Researcher: The target is citrate lyase acyl carrier protein from an Acholeplasmataceae bacterium.

Target sequence: MKIGIAGSLESSDCLVRAEASDKLEIQIESTVFEFFGNQIRKVILSTLEELGIKAIKIHVNDKGALDYTIRSRLLAAARRMEAS

Starting antibody Fv, numbered sequentially along each chain: VH: QVQLQESGPGLVKPSETLSLTCTVSGGSISRYDNHLGWIRQPPGKGLEWIGSIYFGENTDYNPSLKSRVTISVDTSKNQFSLKMNSMTAADTAVYYCARGDFKEEGNTITLYPYFFEYWGQGTLVTVSS VL: QSALTQPPSVSGAPGQRVAISCTGSSANIGAGYSVHWYQQLPRTAPKLLIYGNNQRPSGVPDRFSGSQSGTSASLVITGLQPEDEADYFCQSLDSSIGGGVFGTGTKVTVL

Modeller: All structures and binding effects here are computed estimates, with no experimental test behind them.

Researcher: The first trial is HC G100S+F102I, in CDR-H3. Gly100 has no stable target contact, while Phe102 rests against target Leu24 and Leu45. Which way does binding move?

Modeller: Predicted binding improves, making this the working design. Ser100 stays clear of the target, Ile102 only grazes Leu24, and HC Asn58 gains a hydrogen bond to target Glu49's backbone. The smaller side chain may let the loops settle differently, though neither mutation is isolated.

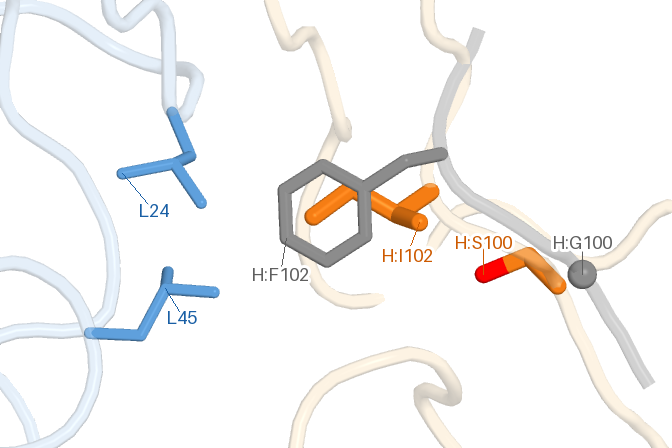
HC F102I+G100S near target Leu24 and Leu45, with old side chains gray, new ones orange and target residues blue. Only one of the repeated predictions is pictured each time, with dashes for its possible hydrogen bonds; some don't hold up in repeat predictions, and the text doesn't count them.

Researcher: Next is HC D60S+I109L+T110S+Y114F. Asp60 in CDR-H2 forms a salt bridge with target Lys54. In CDR-H3, Tyr114 hydrogen-bonds to that lysine, Ile109 contacts target Ile26 and Arg41, and Thr110 skims target residues 23–25. Does affinity fall?

Modeller: No, predicted affinity rises, and all four mutations carry forward. Leu109 keeps the backbone hydrogen bond to Ile26 and adds packing against it. Phe114 leans on Lys54, while both serines make only faint contact. Better hydrophobic fit may outweigh the lost polar bonds.

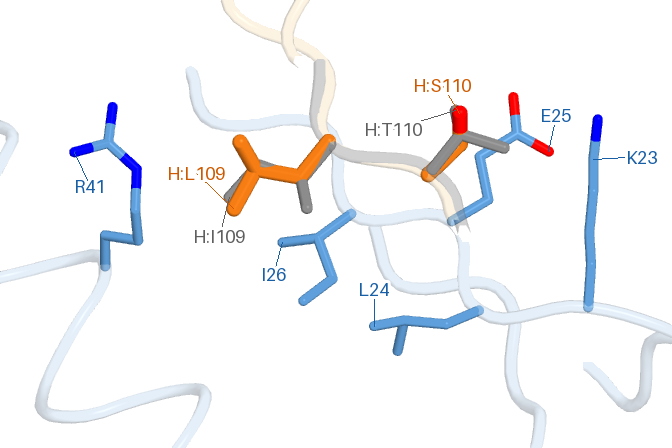
HC I109L+T110S beside target Lys23, Leu24, Glu25, Ile26 and Arg41.

Researcher: Would HC Y54L+E105I be preferred over the working design? Tyr54 in CDR-H2 lies against target Lys54; Glu105 in CDR-H3 has no lasting target contact.

Modeller: No, the working design is predicted to bind far better. Leu54 still meets the lysine and Ile105 stays off the target, but HC Asn58 loses its hydrogen bond, and HC Phe55 and Pro113 lose some packing. These shifts don't clearly explain so large a drop.

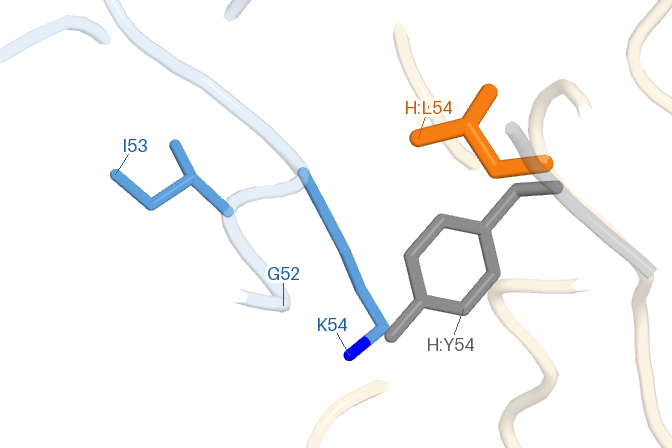
HC Y54L near target Gly52, Ile53 and Lys54.

Researcher: What about HC Y54L+N58V with LC S96I? Besides Tyr54's lysine contact, Asn58 in CDR-H2 bonds to target Glu49's backbone. Ser96 in CDR-L3 has no stable contact.

Modeller: Modelled binding deteriorates. The pose shifts, with Val58 against target Leu45 and Glu49, Leu54 brushing target Leu24 and Leu45, and Ile96 making no contact. HC Arg31 loses its salt bridge to Glu49 and HC Tyr32 loses packing, which may outweigh new contacts elsewhere.

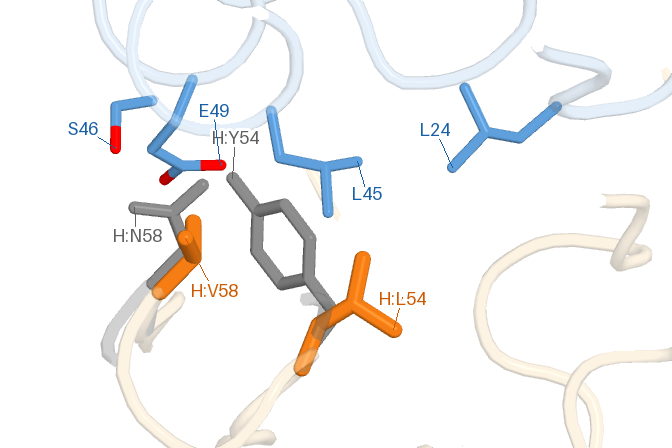
HC N58V+Y54L near target Leu24, Leu45, Ser46 and Glu49, with the old binder overlaid on the new pose.

Researcher: Does HC Y54F+Y112F with LC S34D reduce affinity? Tyr54 contacts target Lys54, Tyr112 in CDR-H3 contacts target Lys23, and Ser34 in CDR-L1 hydrogen-bonds to target Asp22.

Modeller: Yes, predicted affinity falls sharply, and no reliable pose emerges. An aspartate facing Asp22 could repel it, although the two lost tyrosine hydroxyls might also matter.

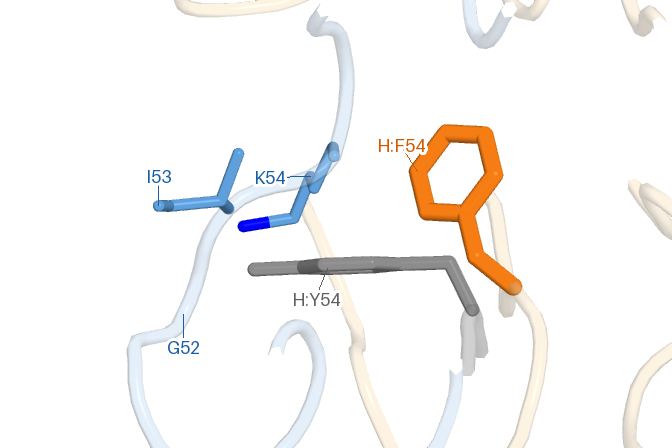
HC Y54F with target Gly52, Ile53 and Lys54.

Researcher: Would HC D33G+Y54L be preferred? Asp33 in CDR-H1 has no steady contact, and Tyr54 has its lysine contact.

Modeller: No, the two designs are predicted to bind about equally, so the working design stays. Gly33 makes no contact and Leu54 still meets target Lys54. Leucine seems tolerable here, which suggests that its companion mutations matter.

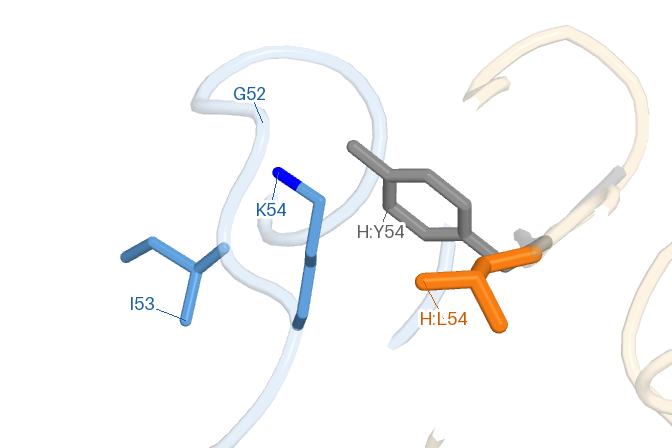
HC Y54L beside target Gly52, Ile53 and Lys54.

Researcher: Where does HC S60D+I102L+F114Y take binding? Ser60 grazes target Lys54, Phe114 rests on it, and Ile102 skims target Leu24 and Leu45.

Modeller: The prediction shows no real change, and the mutations are dropped. Asp60 and Tyr114 restore the salt bridge and hydrogen bond to Lys54, and Leu102 packs against Leu45. Polar bonds to an exposed lysine may gain little because water already satisfies it.

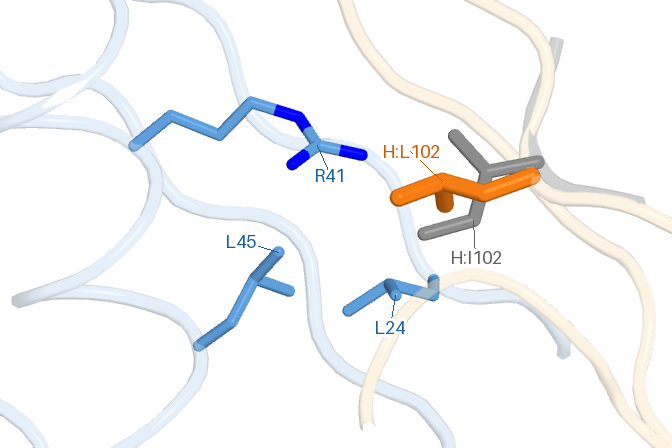
HC I102L near target Leu24, Arg41 and Leu45.

Researcher: Does HC Y32H+N107L cost affinity? Tyr32 in CDR-H1 covers helix residues Leu45, Ser46 and Glu49 of the target, hydrogen-bonding to Glu49. Asn107 in CDR-H3 contacts target Ile28 and Phe33, with both backbone and side chain bonding to Ile28's backbone.

Modeller: Yes, computed affinity drops steeply. His32 preserves the tyrosine's contacts. Leu107 keeps the backbone bond and Phe33 contact, but loses the side-chain bond and Ile28 packing. Losing the asparagine's amide is the likelier cause, though unproven.

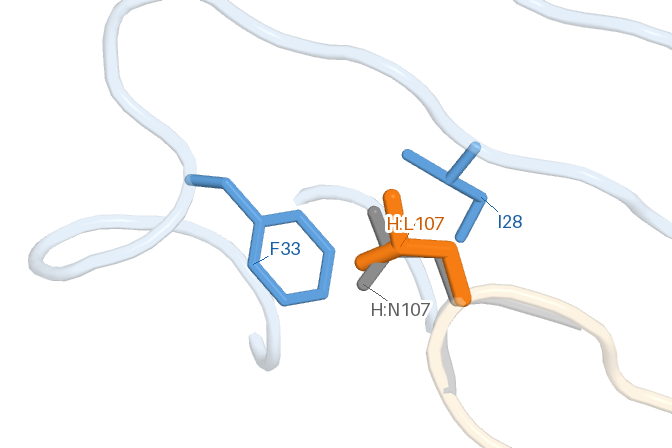
HC N107L beside target Ile28 and Phe33.

Researcher: Would HC R31K+Y54L be favored? Arg31 in CDR-H1 forms a salt bridge with target Glu49, and Tyr54 contacts target Lys54.

Modeller: No, the prediction strongly favors the working design. Lys31 makes no stable contact, Leu54 only brushes the lysine, and HC Tyr32 loses hold of Glu49. Arginine's reach and broad charged group may matter beyond charge alone.

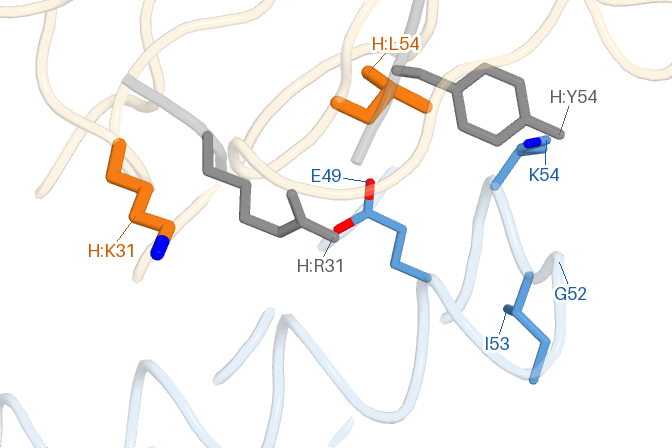
HC Y54L+R31K near target Glu49, Gly52, Ile53 and Lys54.

Researcher: Take HC R31T+F114L with LC S34E. These positions contact target Glu49, Lys54 and Asp22, respectively. Which direction does binding go?

Modeller: Far downward in the prediction, with no dependable pose. Threonine cannot form the salt bridge, and glutamate again puts an acid near Asp22. Either could contribute, as could losing the phenylalanine.

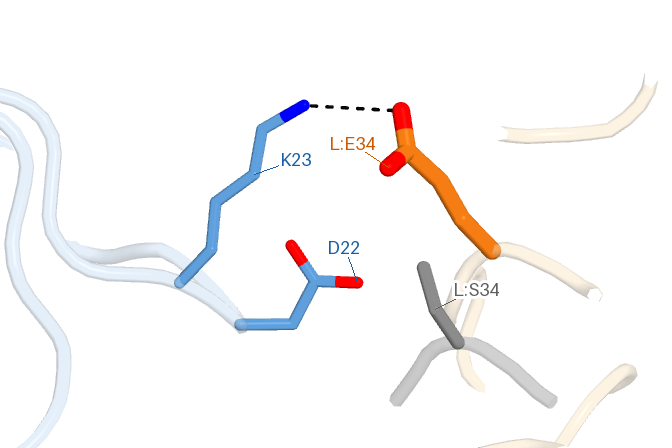
LC S34E with target Asp22 and Lys23.

Researcher: Does HC Y54L+N58V+F115T reduce affinity? Tyr54 contacts target Lys54, Asn58 bonds to target Glu49's backbone, and Phe115 in CDR-H3 has no steady contact.

Modeller: No, predicted affinity increases, and this becomes the working design. Leu54 meets Lys54, while Val58 nestles against target Glu49, Gly52 and Lys54. HC Ser60 now hydrogen-bonds to the lysine, and LC Leu93 reaches target Asp22. The same Y54L+N58V pair fared worse alongside LC S96I, so Thr115, though off the target, may help indirectly by altering loop support.

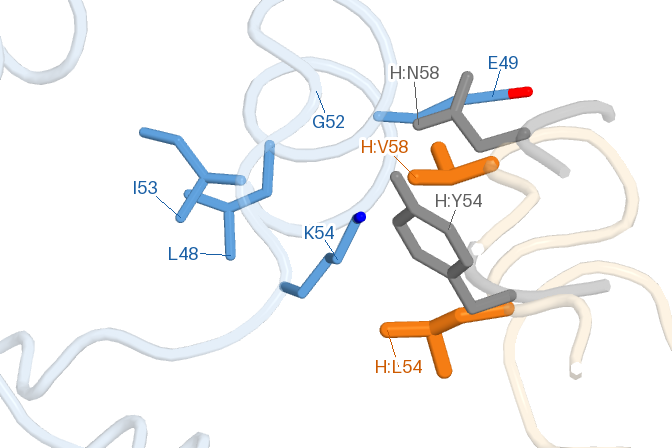
HC N58V+Y54L beside target Leu48, Glu49, Gly52, Ile53 and Lys54.

Researcher: Would HC E104I+N107D+Y112F be preferred? In CDR-H3, Glu104 grazes target Arg41, Asn107 holds target Ile28 and Phe33, and Tyr112 covers target Asp22 and Lys23.

Modeller: No, the working design is expected to bind much better. Ile104 and Phe112 keep similar contacts, but Asp107 retains only the backbone bond, and LC Ser34 loses a bond to Asp22. Like leucine, aspartate lacks a side-chain hydrogen-bond donor, again suggesting that the amide matters.

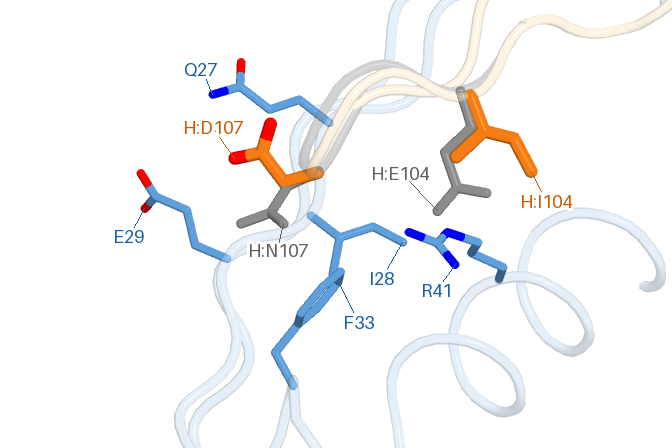
HC N107D+E104I near target Gln27, Ile28, Glu29, Phe33 and Arg41.

Researcher: How does binding respond to HC L54D+P113Q with LC Y33N? Leu54 contacts target Lys54, Pro113 in CDR-H3 contacts target Lys23 and Ala55, and Tyr33 in CDR-L1 covers target Asp22.

Modeller: Predicted binding deteriorates greatly. Asp54 forms no salt bridge, Asn33 hardly reaches Asp22, and Gln113 trades Lys23 for Lys54. Lost packing and a looser loop without proline are plausible causes.

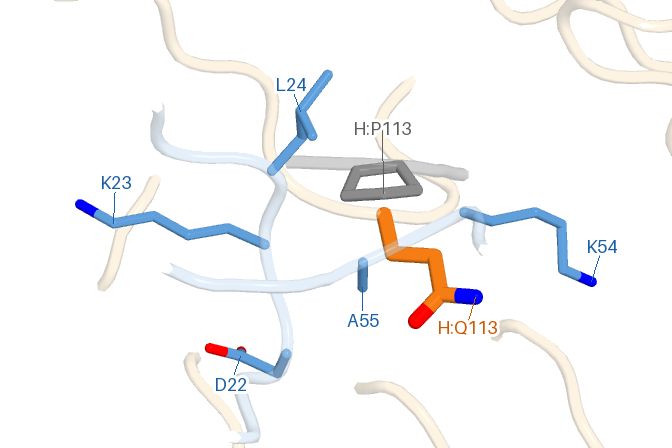
HC P113Q among target Asp22, Lys23, Leu24, Lys54 and Ala55.

Researcher: Does HC F55I+T59S+N107W+P113Y weaken binding? In CDR-H2, Phe55 sits against target Leu24, Leu45, Leu48 and Glu49, and Thr59 skims target Lys54. Asn107 holds target Ile28 and Phe33; Pro113 meets target Lys23 and Ala55.

Modeller: Yes, predicted affinity is far lower, and the pose is uncertain. Isoleucine may underfill the leucine patch, while two bulky aromatics could disrupt CDR-H3.

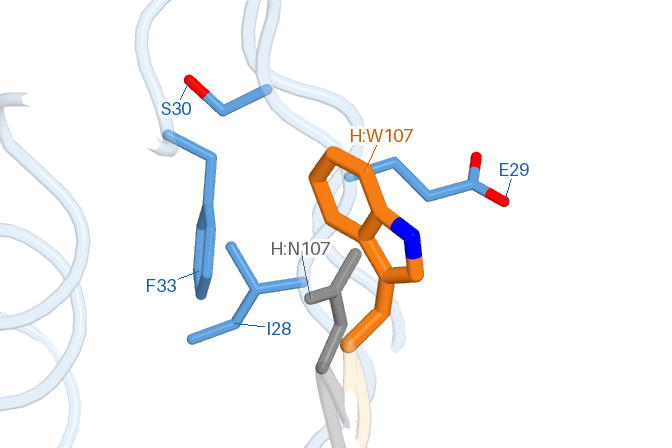
HC N107W with target Ile28, Glu29, Ser30 and Phe33.

Researcher: Would HC R31K+S60Y+T108I be favored? Arg31 pairs with target Glu49, Ser60 bonds to target Lys54, and Thr108 in CDR-H3 skims target residues 25–27.

Modeller: No, the working design is predicted to be far stronger. Tyr60 packs against Lys54 and bonds to target Gly52's backbone, and Ile108 meets target Gln27. But Lys31 loses the salt bridge and HC Tyr32 its hydrogen bond to Glu49, echoing the earlier R31K trial and pointing to that mutation.

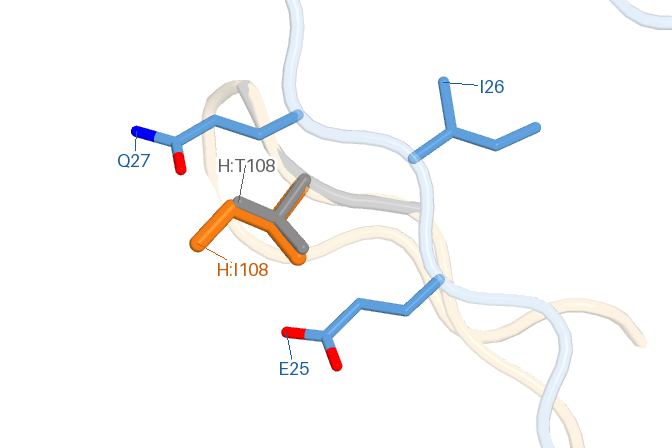
HC T108I beside target Glu25, Ile26 and Gln27.

Researcher: Which way does HC V58I+S60D+F114Y move binding? Val58 contacts target Glu49, Gly52 and Lys54; Ser60 bonds to that lysine, and Phe114 grazes it.

Modeller: Downward, according to the prediction. Ile58 keeps the same neighbors, Asp60 forms a salt bridge with Lys54, and Tyr114 hydrogen-bonds to it. These polar bonds again bring no overall gain, and the contacts don't explain the decline.

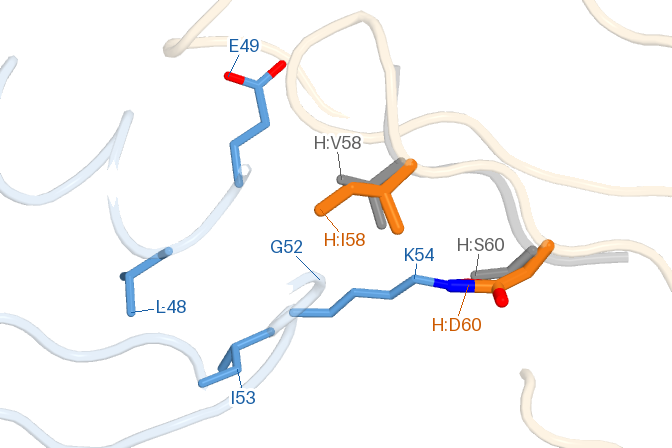
HC V58I+S60D near target Leu48, Glu49, Gly52, Ile53 and Lys54.

Researcher: Which design is best overall?

Modeller: The one carrying HC Y54L+N58V+D60S+G100S+F102I+I109L+T110S+Y114F+F115T, with LC unchanged. It has a confidently modelled interface and is predicted to bind far better than the start.

Final sequence: VH: QVQLQESGPGLVKPSETLSLTCTVSGGSISRYDNHLGWIRQPPGKGLEWIGSILFGEVTSYNPSLKSRVTISVDTSKNQFSLKMNSMTAADTAVYYCARSDIKEEGNTLSLYPFTFEYWGQGTLVTVSS VL: QSALTQPPSVSGAPGQRVAISCTGSSANIGAGYSVHWYQQLPRTAPKLLIYGNNQRPSGVPDRFSGSQSGTSASLVITGLQPEDEADYFCQSLDSSIGGGVFGTGTKVTVL

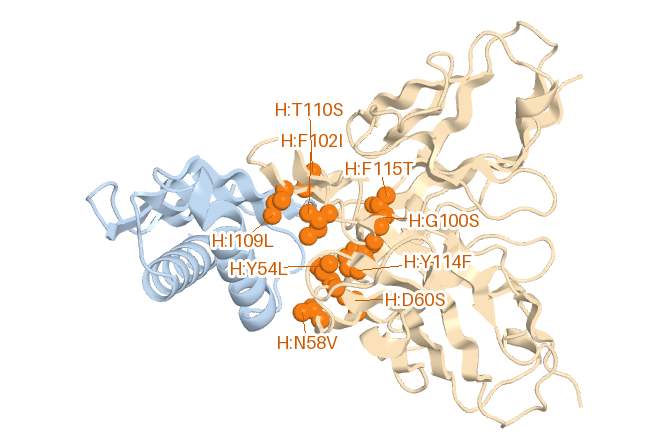
The final complex, with the target pale blue, the binder pale orange and side chains differing from the start as orange spheres.

Researcher: What does this target want from a binder?

Modeller: The predictions favor a CDR-H3 that pairs with the target's strand, with HC Asn107, Leu109 and Leu111 bonding through their backbones to Ile28, Ile26 and Leu24. Position 107 appears to need its amide, while leucine suits 109 and proline suits 113.

At the target's helix, they favor HC Arg31 and Tyr32 holding Glu49, and aromatic HC Phe55 covering Leu24, Leu45 and Leu48. Around target Lys54, HC Leu54, Val58 and Ser60 work in the design carrying Thr115, and restoring the salt bridge shows no benefit. Target Asp22 is served by LC Tyr33's ring and neutral, hydrogen-bonding LC Ser34.

The predictions discourage acids at LC 34 and replacing HC Arg31 or Asn107, even conservatively. Because every trial combines mutations, these preferences for individual positions remain inferences.